# Refining a nanobody against a PIN domain protein

The target is a PIN domain-containing protein from Candidatus Roizmanbacteria, and the sequence used may represent only one of its domains. The site spans helices and adjoining loops, with a mix of charged, polar and hydrophobic side chains.

Target sequence: MKNTKKKIVVDSSVAVKWINSLDEDYLDKADKLIKDVQNSNIDLIMPELAKYEIGNALLNKQLSLEQLQTTLEDFYTLPISYFSEDKELSLSTAELAQKYQITYYDASFIALAAKLKASLITDNPKHQKKSIKEIEVFLLKDYR

Starting nanobody: EVQLVESGGGLVQAGGSLRLSCVASGINVGLAQLAWYRQPPGNERDWVATILFDETAYADSVKGRFTVSRDNAKNTLYLQMNSLEPEDTATYYCWDRKNRIWGQGTLVTVSS

In silico complex, binder last:
């Protein structure tokens, strides 16, 4: 039987924790994901919007300029593929935002996952509680 | 090239204290995410403590007894171990998460 390469969209909150968490169990799960990308078992994906969200989230952590820049450099070493929004994705994002009563920004991650037939990893209880039908949503801690 | 060299291990009686050092080269200790792990005889490595910038985290088994810290001028990571128990007997390693580099380890033996 042919193995199909799995695609996973990563929420910005998860990515921020990846580079700024001290929770060793969380980091062990993150390391398993990175290993699976390196072994070509999965693709990790984010919308381009996530770069701005992560930069802004790190600004709020009261880091020195050197600490902030080092953390951003570390983020860009993560093996993540980035996708730009286009018209069709934007229309799908708007539909999902109204359907689930979430922001356009939150819906963009879901729309991208739906387009790519990917699942979504999140730590945002808002996404987990919405029972999103278009895609599978799970927490990083539940990654095998 | 990143290198980590642990020292300060030895034999100590239960209830005693010991301070381990990890001297780093090739990285800036003040900017790195660094951790202490330990490997009890015949067992796998267990996480002990992590430091990143101003934040620290500890395994439940060592909370309140162990303190991780660093000295940026000496580019050195420390582990202060107090109220030592025989179960703390292990080889202690420092770990740089970004480069995935281990030190050689330093043996701590806690006698009852």
């Amino acid at each position: 039987m042919k193995n199909t390469k799995k695609k996973i969209v990563v929420d910005s909150s998860v990515a921020v924790k990846w580079i700024n968490s001290l929770d060793e169990d969380y980091l062990d799960k993150a390391d398993k994901l990175i290993k699976d990308v390196q072994n070509s078992n999965i693709d990790l994906i984010m919308p381009e919007l996530a770069k701005y969200e992560i930069g802004n989230a790190l600004l709020n952590k009261q880091l020195s300029l050197e600490q902030l820049q080092t953390t951003l450099e570390d983020f860009y070493t993560l093996p993540i593929s980035y996708f730009s929004e286009d018209k069709e994705l934007s229309l799908s994002t708007a539909e999902l935002a109204q359907k689930y009563q979430i922001t356009y920004y939150d819906a963009s991650f879901i729309a991208l996952a739906a387009k790519l037939k990917a699942s979504l990893i999140t730590d945002n209880p808002k996404h987990q509680k919405k029972s999103i039908k278009e895609i599978e949503v799970f927490l990083l801690k539940d990654y095998r | 090239e990143v290198q980590l060299v642990e020292s300060g291990g030895g034999l100590v009686q239960a209830g005693g204290s010991l301070r381990l050092s990890c001297v780093a080269s090739g990285i800036n200790v003040g900017l790195a995410q660094l951790a202490w792990y330990r490997q009890p005889p015949g067992n796998e490595r267990d996480w002990v403590a992590t430091i990143l910038f101003d934040e620290t985290a500890y395994a439940d088994s060592v909370k309140g007894r162990f303190t991780v810290s660093r000295d940026n001028a000496k580019n050195t990571l420390y582990l202060q171990m107090n109220s030592l128990e025989p179960e703390d007997t292990a080889t202690y390693y420092c770990w740089d998460r970004k480069n995935r580099i281990w030190g050689q380890g330093t043996l701590v033996t806690v006698s009852s």

All structures and binding outcomes here come from computational prediction, and none was measured in an experiment. Numbering runs sequentially along each chain and follows no antibody scheme.

In the starting model, the nanobody's L31 (CDR1) lay against target E66 and Q67. Its CDR2 covered target N20, L22, L63 and Q67, while its framework residues Y37 and W47 met target E24. In CDR3, R97, K98 and R100 paired with acidic target residues. Each step made replacements in the reference, meaning the best design so far.

## Step 1: R100→L

This CDR3 replacement was predicted to be deleterious. The arginine had formed a salt bridge with target D31, whereas the leucine variant could not be docked with confidence. Leucine may have given up that interaction without supplying enough in return.

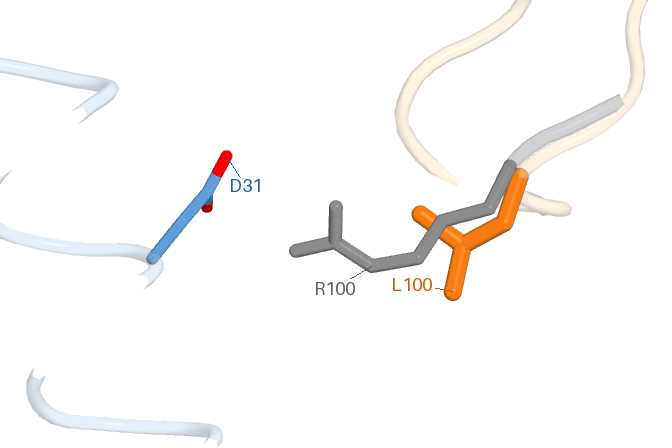
R100→L laid onto the earlier pose near target D31, with the old side chain gray, the new one orange and the target's residues blue. These views use one predicted model apiece and draw its polar contacts as dashes; the discussion ignores those that don't recur across predictions.

## Step 2: I51→P

With proline in CDR2, the nanobody was predicted to bind far more weakly. I51 had no stable target contact, so lost contacts do not explain why the variant lacked a reliable pose. Proline restricts the backbone and may have distorted the loop.

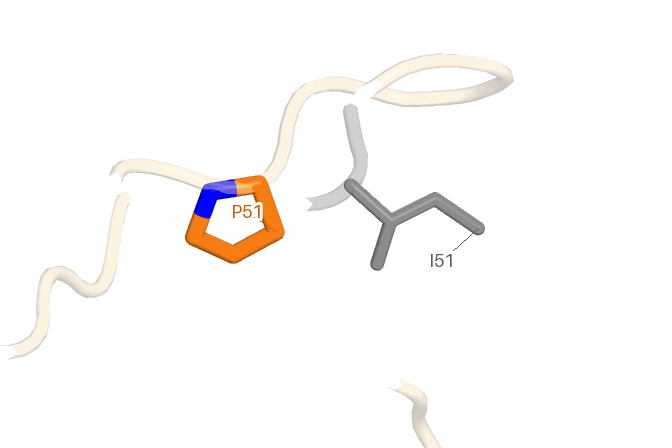
I51→P, with no target residue near enough to be drawn.

## Step 3: R97→I

Isoleucine at this CDR3 position came out behind in the prediction. R97 had formed salt bridges with target E24 and D31 and rested against L27. A short hydrocarbon side chain cannot pair with acids, which may be why no dependable binding mode emerged.

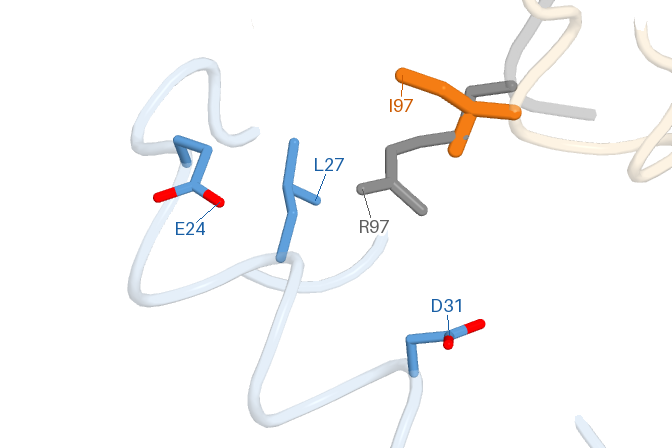
R97→I beside target E24, L27 and D31.

## Step 4: L52→Q

This CDR2 replacement was predicted to be beneficial and became the reference. Leucine had simply leaned on target N20, but glutamine hydrogen-bonded to the backbone of target I19 and S21. Its amide probably suits a loop with exposed peptide groups.

Other nanobody residues gained contacts too: Q33 bonded to the backbone of target W18, and both Q33 and T50 settled against target S21.

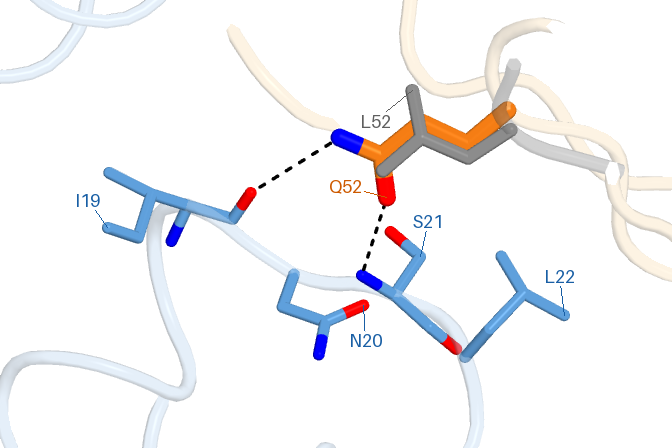
L52→Q at the target segment I19, N20, S21 and L22.

## Step 5: R97→H

Histidine was predicted to be severely damaging. In the new reference, R97 hydrogen-bonded to target S21 and the K17 backbone, lay against W18 and formed a salt bridge with D31. Shorter and mostly uncharged, histidine probably could not span these partners, and its complex remained unresolved.

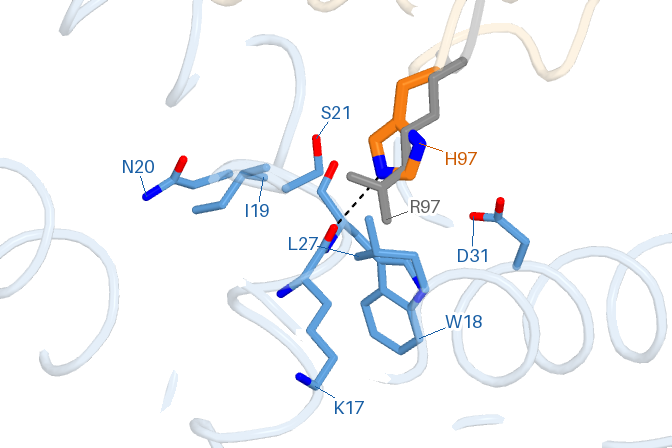
R97→H among target residues including K17, W18, S21 and D31.

## Step 6: Q52→N/T56→S

This CDR2 pair fell far behind in the prediction. Q52 had bonded to the target backbone at I19 and S21, while T56 only grazed target L22. The variant had no trustworthy pose. Asparagine's amide may fall short of the loop, although neither replacement was tested alone.

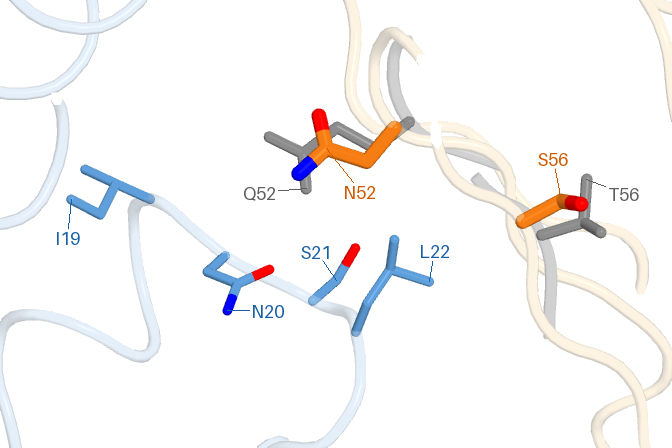
Q52→N/T56→S near target I19, N20, S21 and L22.

## Step 7: L31→M/R100→F

Together, these replacements were predicted to bind more tightly, and both entered the reference. In CDR1, methionine kept leucine's contacts with target E66, Q67 and T70. R100 had by now only brushed target D31 and Q38, whereas phenylalanine lay against D31, I34, K35 and Q38.

An aromatic ring can cover both an isoleucine and the hydrocarbon stems of polar residues. That offers a plausible explanation, but the pairing leaves the credit unassigned.

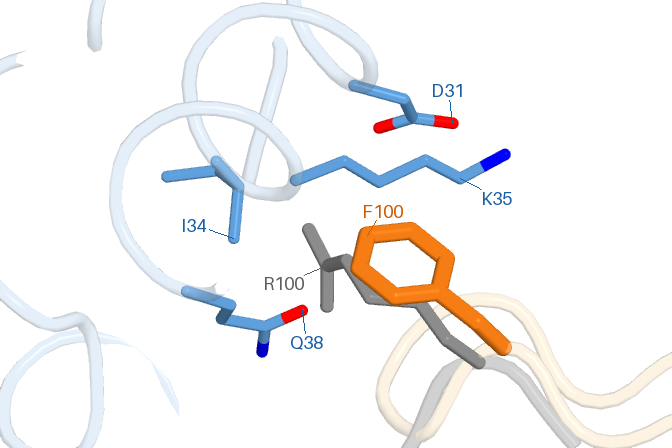
R100→F against target D31, I34, K35 and Q38.

## Step 8: F53→I/W95→Y

The prediction rated this pair as strongly deleterious. F53 in CDR2 had packed against target L63 and Q67, and W95 in CDR3 had scarcely reached target D31. With no credible pose for the variant, the cause could have been lost ring packing, altered support for CDR3, or both.

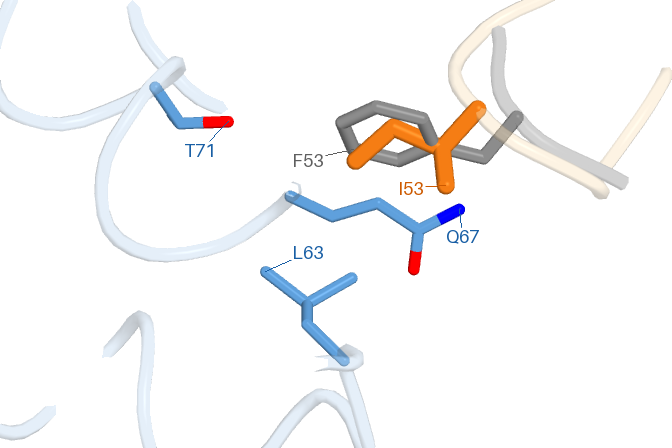
F53→I near target L63, Q67 and T71.

## Step 9: R97→K

The lysine variant was predicted to bind much worse. It retained the positive charge that had paired with target D31, yet could not be placed confidently. Charge alone therefore seemed insufficient: arginine's flat guanidinium group can donate hydrogen bonds in several directions, here also reaching target S21 and the K17 backbone.

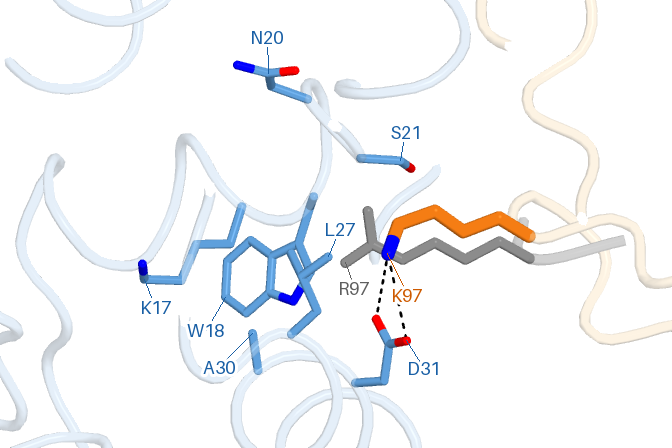
R97→K with nearby target residues including K17, W18, S21 and D31.

## Step 10: K98→T

Threonine in CDR3 was predicted to bind more weakly. Lysine had packed against target D74 and T77 and formed a salt bridge with D74. Threonine kept only the D74 packing, and the nanobody's F100 also lost touch with target K35. Both length and charge probably mattered.

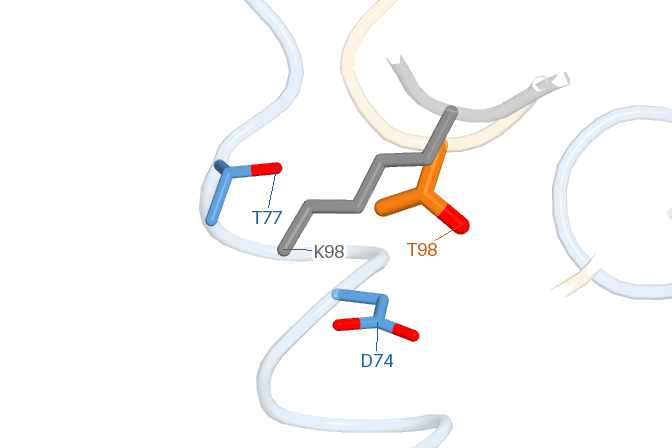
K98→T beside target D74 and T77.

## Step 11: R97→D

Aspartate came out far behind in the prediction. It replaced arginine's network with a short, negative side chain that would probably repel target D31. No convincing complex was obtained.

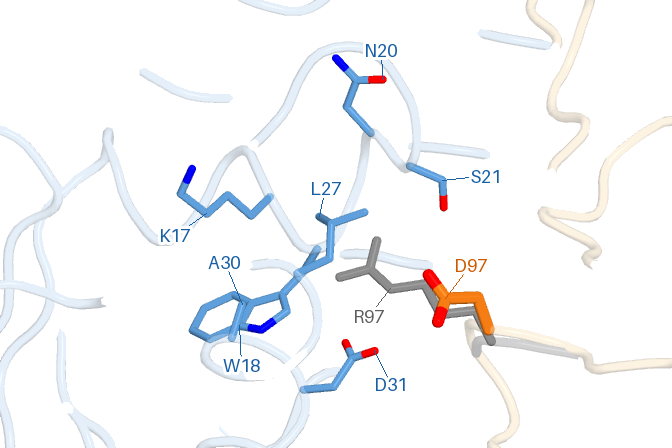
R97→D laid onto the earlier pose, near target K17, W18, S21 and D31.

## Step 12: M31→L/K98→R

This combination was predicted to bind worse. Leucine touched target E66, Q67 and T70, as methionine had. Arginine preserved the packing and salt bridge at target D74, and hydrogen-bonded to T77 where lysine had packed. These similar contacts do not account for the decline, which could have come from either replacement.

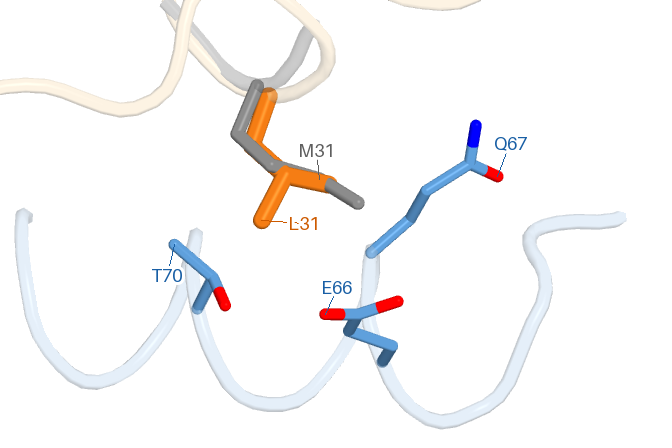
M31→L against target E66, Q67 and T70.

## Step 13: F53→K/A57→G

These CDR2 replacements were predicted to be highly damaging. F53 had covered target L63 and Q67, whereas A57 had made only marginal contact with target L22. The variant's placement was uncertain. Lysine may suit the surface around L63 poorly, and glycine may have loosened the loop.

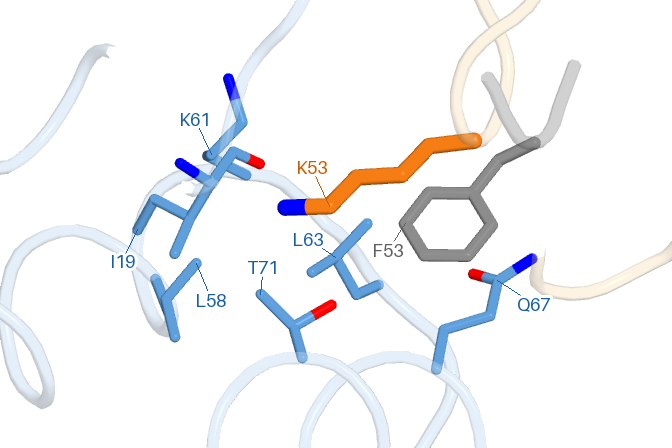
F53→K laid onto the earlier pose, near target residues including K61, L63 and Q67.

## Step 14: F100→W

Tryptophan was predicted to bind far more weakly. It kept phenylalanine's contacts with target D31 and K35 but lost those with I34 and Q38. The larger ring apparently fitted this helical surface less well.

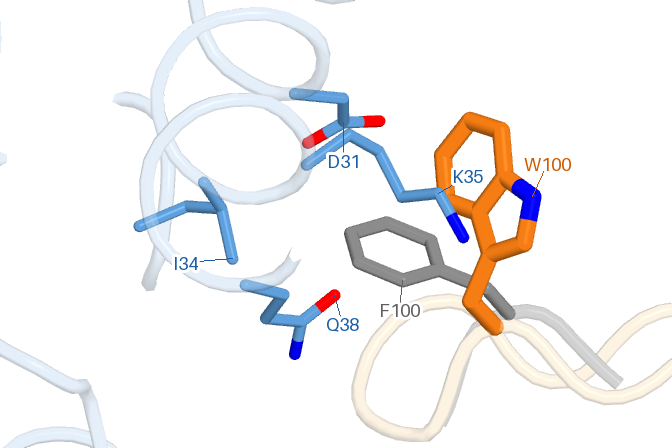
F100→W beside target D31, I34, K35 and Q38.

## Step 15: Q52→L/F100→M

The prediction put this pair far behind the reference. Leucine touched target I19 without glutamine's backbone hydrogen bonds, and methionine reached target I34 and Q38 but not D31 or K35.

The pose also shifted. The nanobody's W47 met target D28 and its R97 bonded to the target W18 backbone, but Q33 lost its hold on target S21. The new contacts seemingly did not offset the losses.

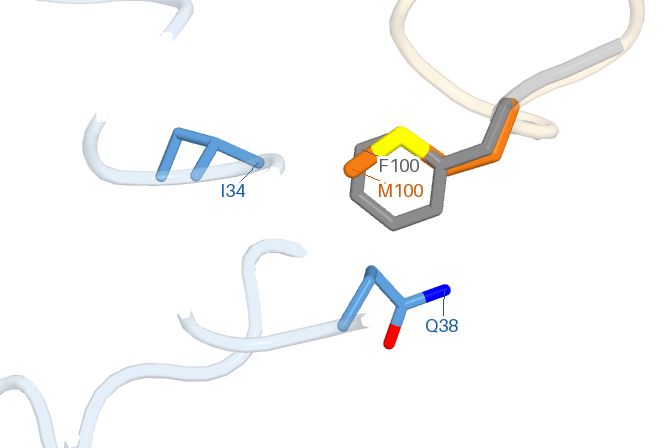
F100→M near target I34 and Q38, with the old binder laid onto the new pose.

## Step 16: T50→W/F100→Y

A large drop in binding was predicted for this pair. In CDR2, tryptophan retained threonine's contact with target S21 but traded L22 for L27. Tyrosine packed against target K35 and hydrogen-bonded to it, while giving up D31, I34 and Q38. Either the added bulk or the narrower coverage could have been responsible.

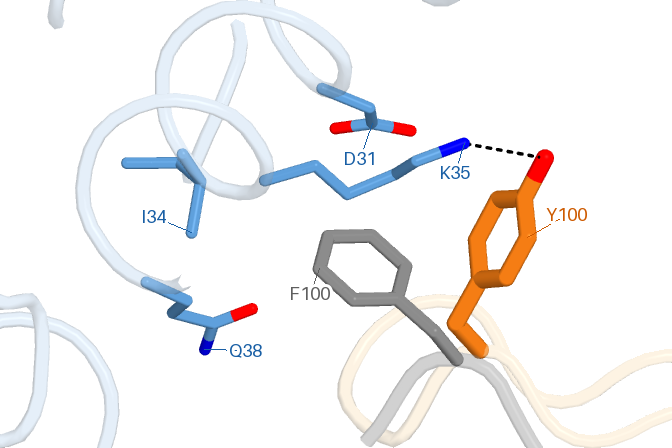
F100→Y near target D31, I34, K35 and Q38.

## Step 17: F53→Y/F100→W

This variant was predicted to bind much worse. Y53 still lay against target L63 and Q67 and added a hydrogen bond to T71, while the nanobody's Q52 gained contact with target L22. W100, however, touched only target D31. Since tryptophan had been strongly deleterious alone in step 14, it could explain the result, leaving tyrosine's effect unknown.

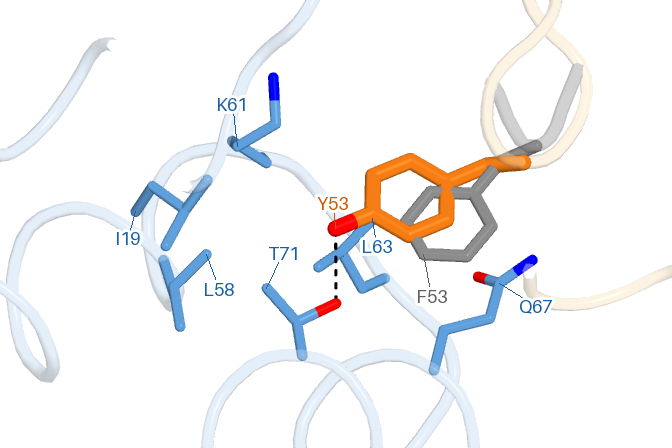
F53→Y with surrounding target residues including L63, Q67 and T71.

## Step 18: M31→L/Q52→L

Restoring both starting leucines was predicted to be strongly deleterious. Position 31 kept the same target partners, but L52 merely packed against target L22 in place of glutamine's backbone bonds. The nanobody's Q33 also lost its bonds to the target backbone at W18 and S21. This mirrored step 4 and suggested that Q52 helps organize the neighboring contacts.

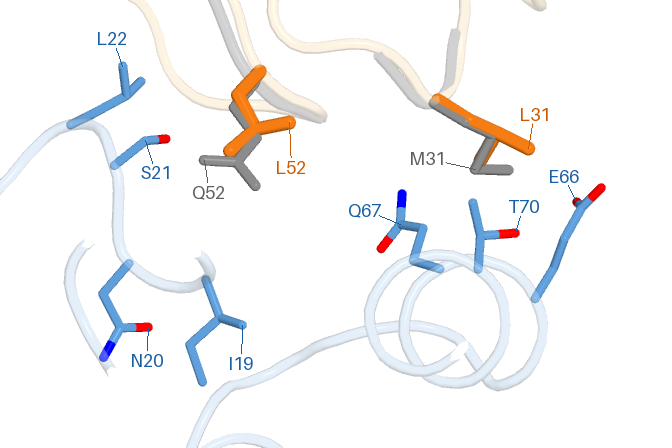
M31→L/Q52→L near target E66, Q67 and T70 and the segment from I19 to L22.

## The final design

The best design was the reference from step 7, carrying L31→M/L52→Q/R100→F. It was predicted to bind far better than the starting nanobody, with moderate confidence in the modelled interface.

Final nanobody: EVQLVESGGGLVQAGGSLRLSCVASGINVGMAQLAWYRQPPGNERDWVATIQFDETAYADSVKGRFTVSRDNAKNTLYLQMNSLEPEDTATYYCWDRKNFIWGQGTLVTVSS

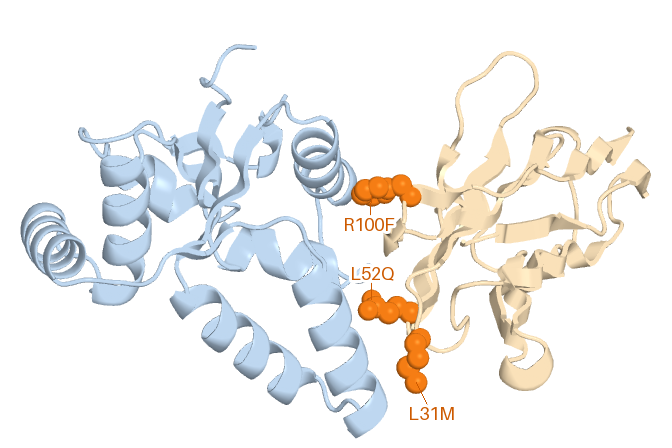
The final complex, with the target pale blue, the nanobody pale orange and the side chains that differ from the start as orange spheres.

## What this target wants from a binder

The predictions favor hydrogen-bonding side chains along the target segment from K17 to S21. The nanobody's Q33 and Q52 bonded to its backbone, and R97 linked it to target D31. Arginine outperformed every alternative tried at position 97, including lysine, while position 52 favored glutamine over leucine.

Around that polar center, the predictions favor phenylalanine at nanobody position 100, covering target D31, I34, K35 and Q38, and a long, positive side chain at 98, facing target D74. M31 and F53 packed on either side of target Q67's neighborhood, though neither was varied alone.

The predictions argue against proline at nanobody position 51, threonine at 98 and tryptophan at 100. They also caution against valuing a single new hydrogen bond, since several variants gained one and still came out behind.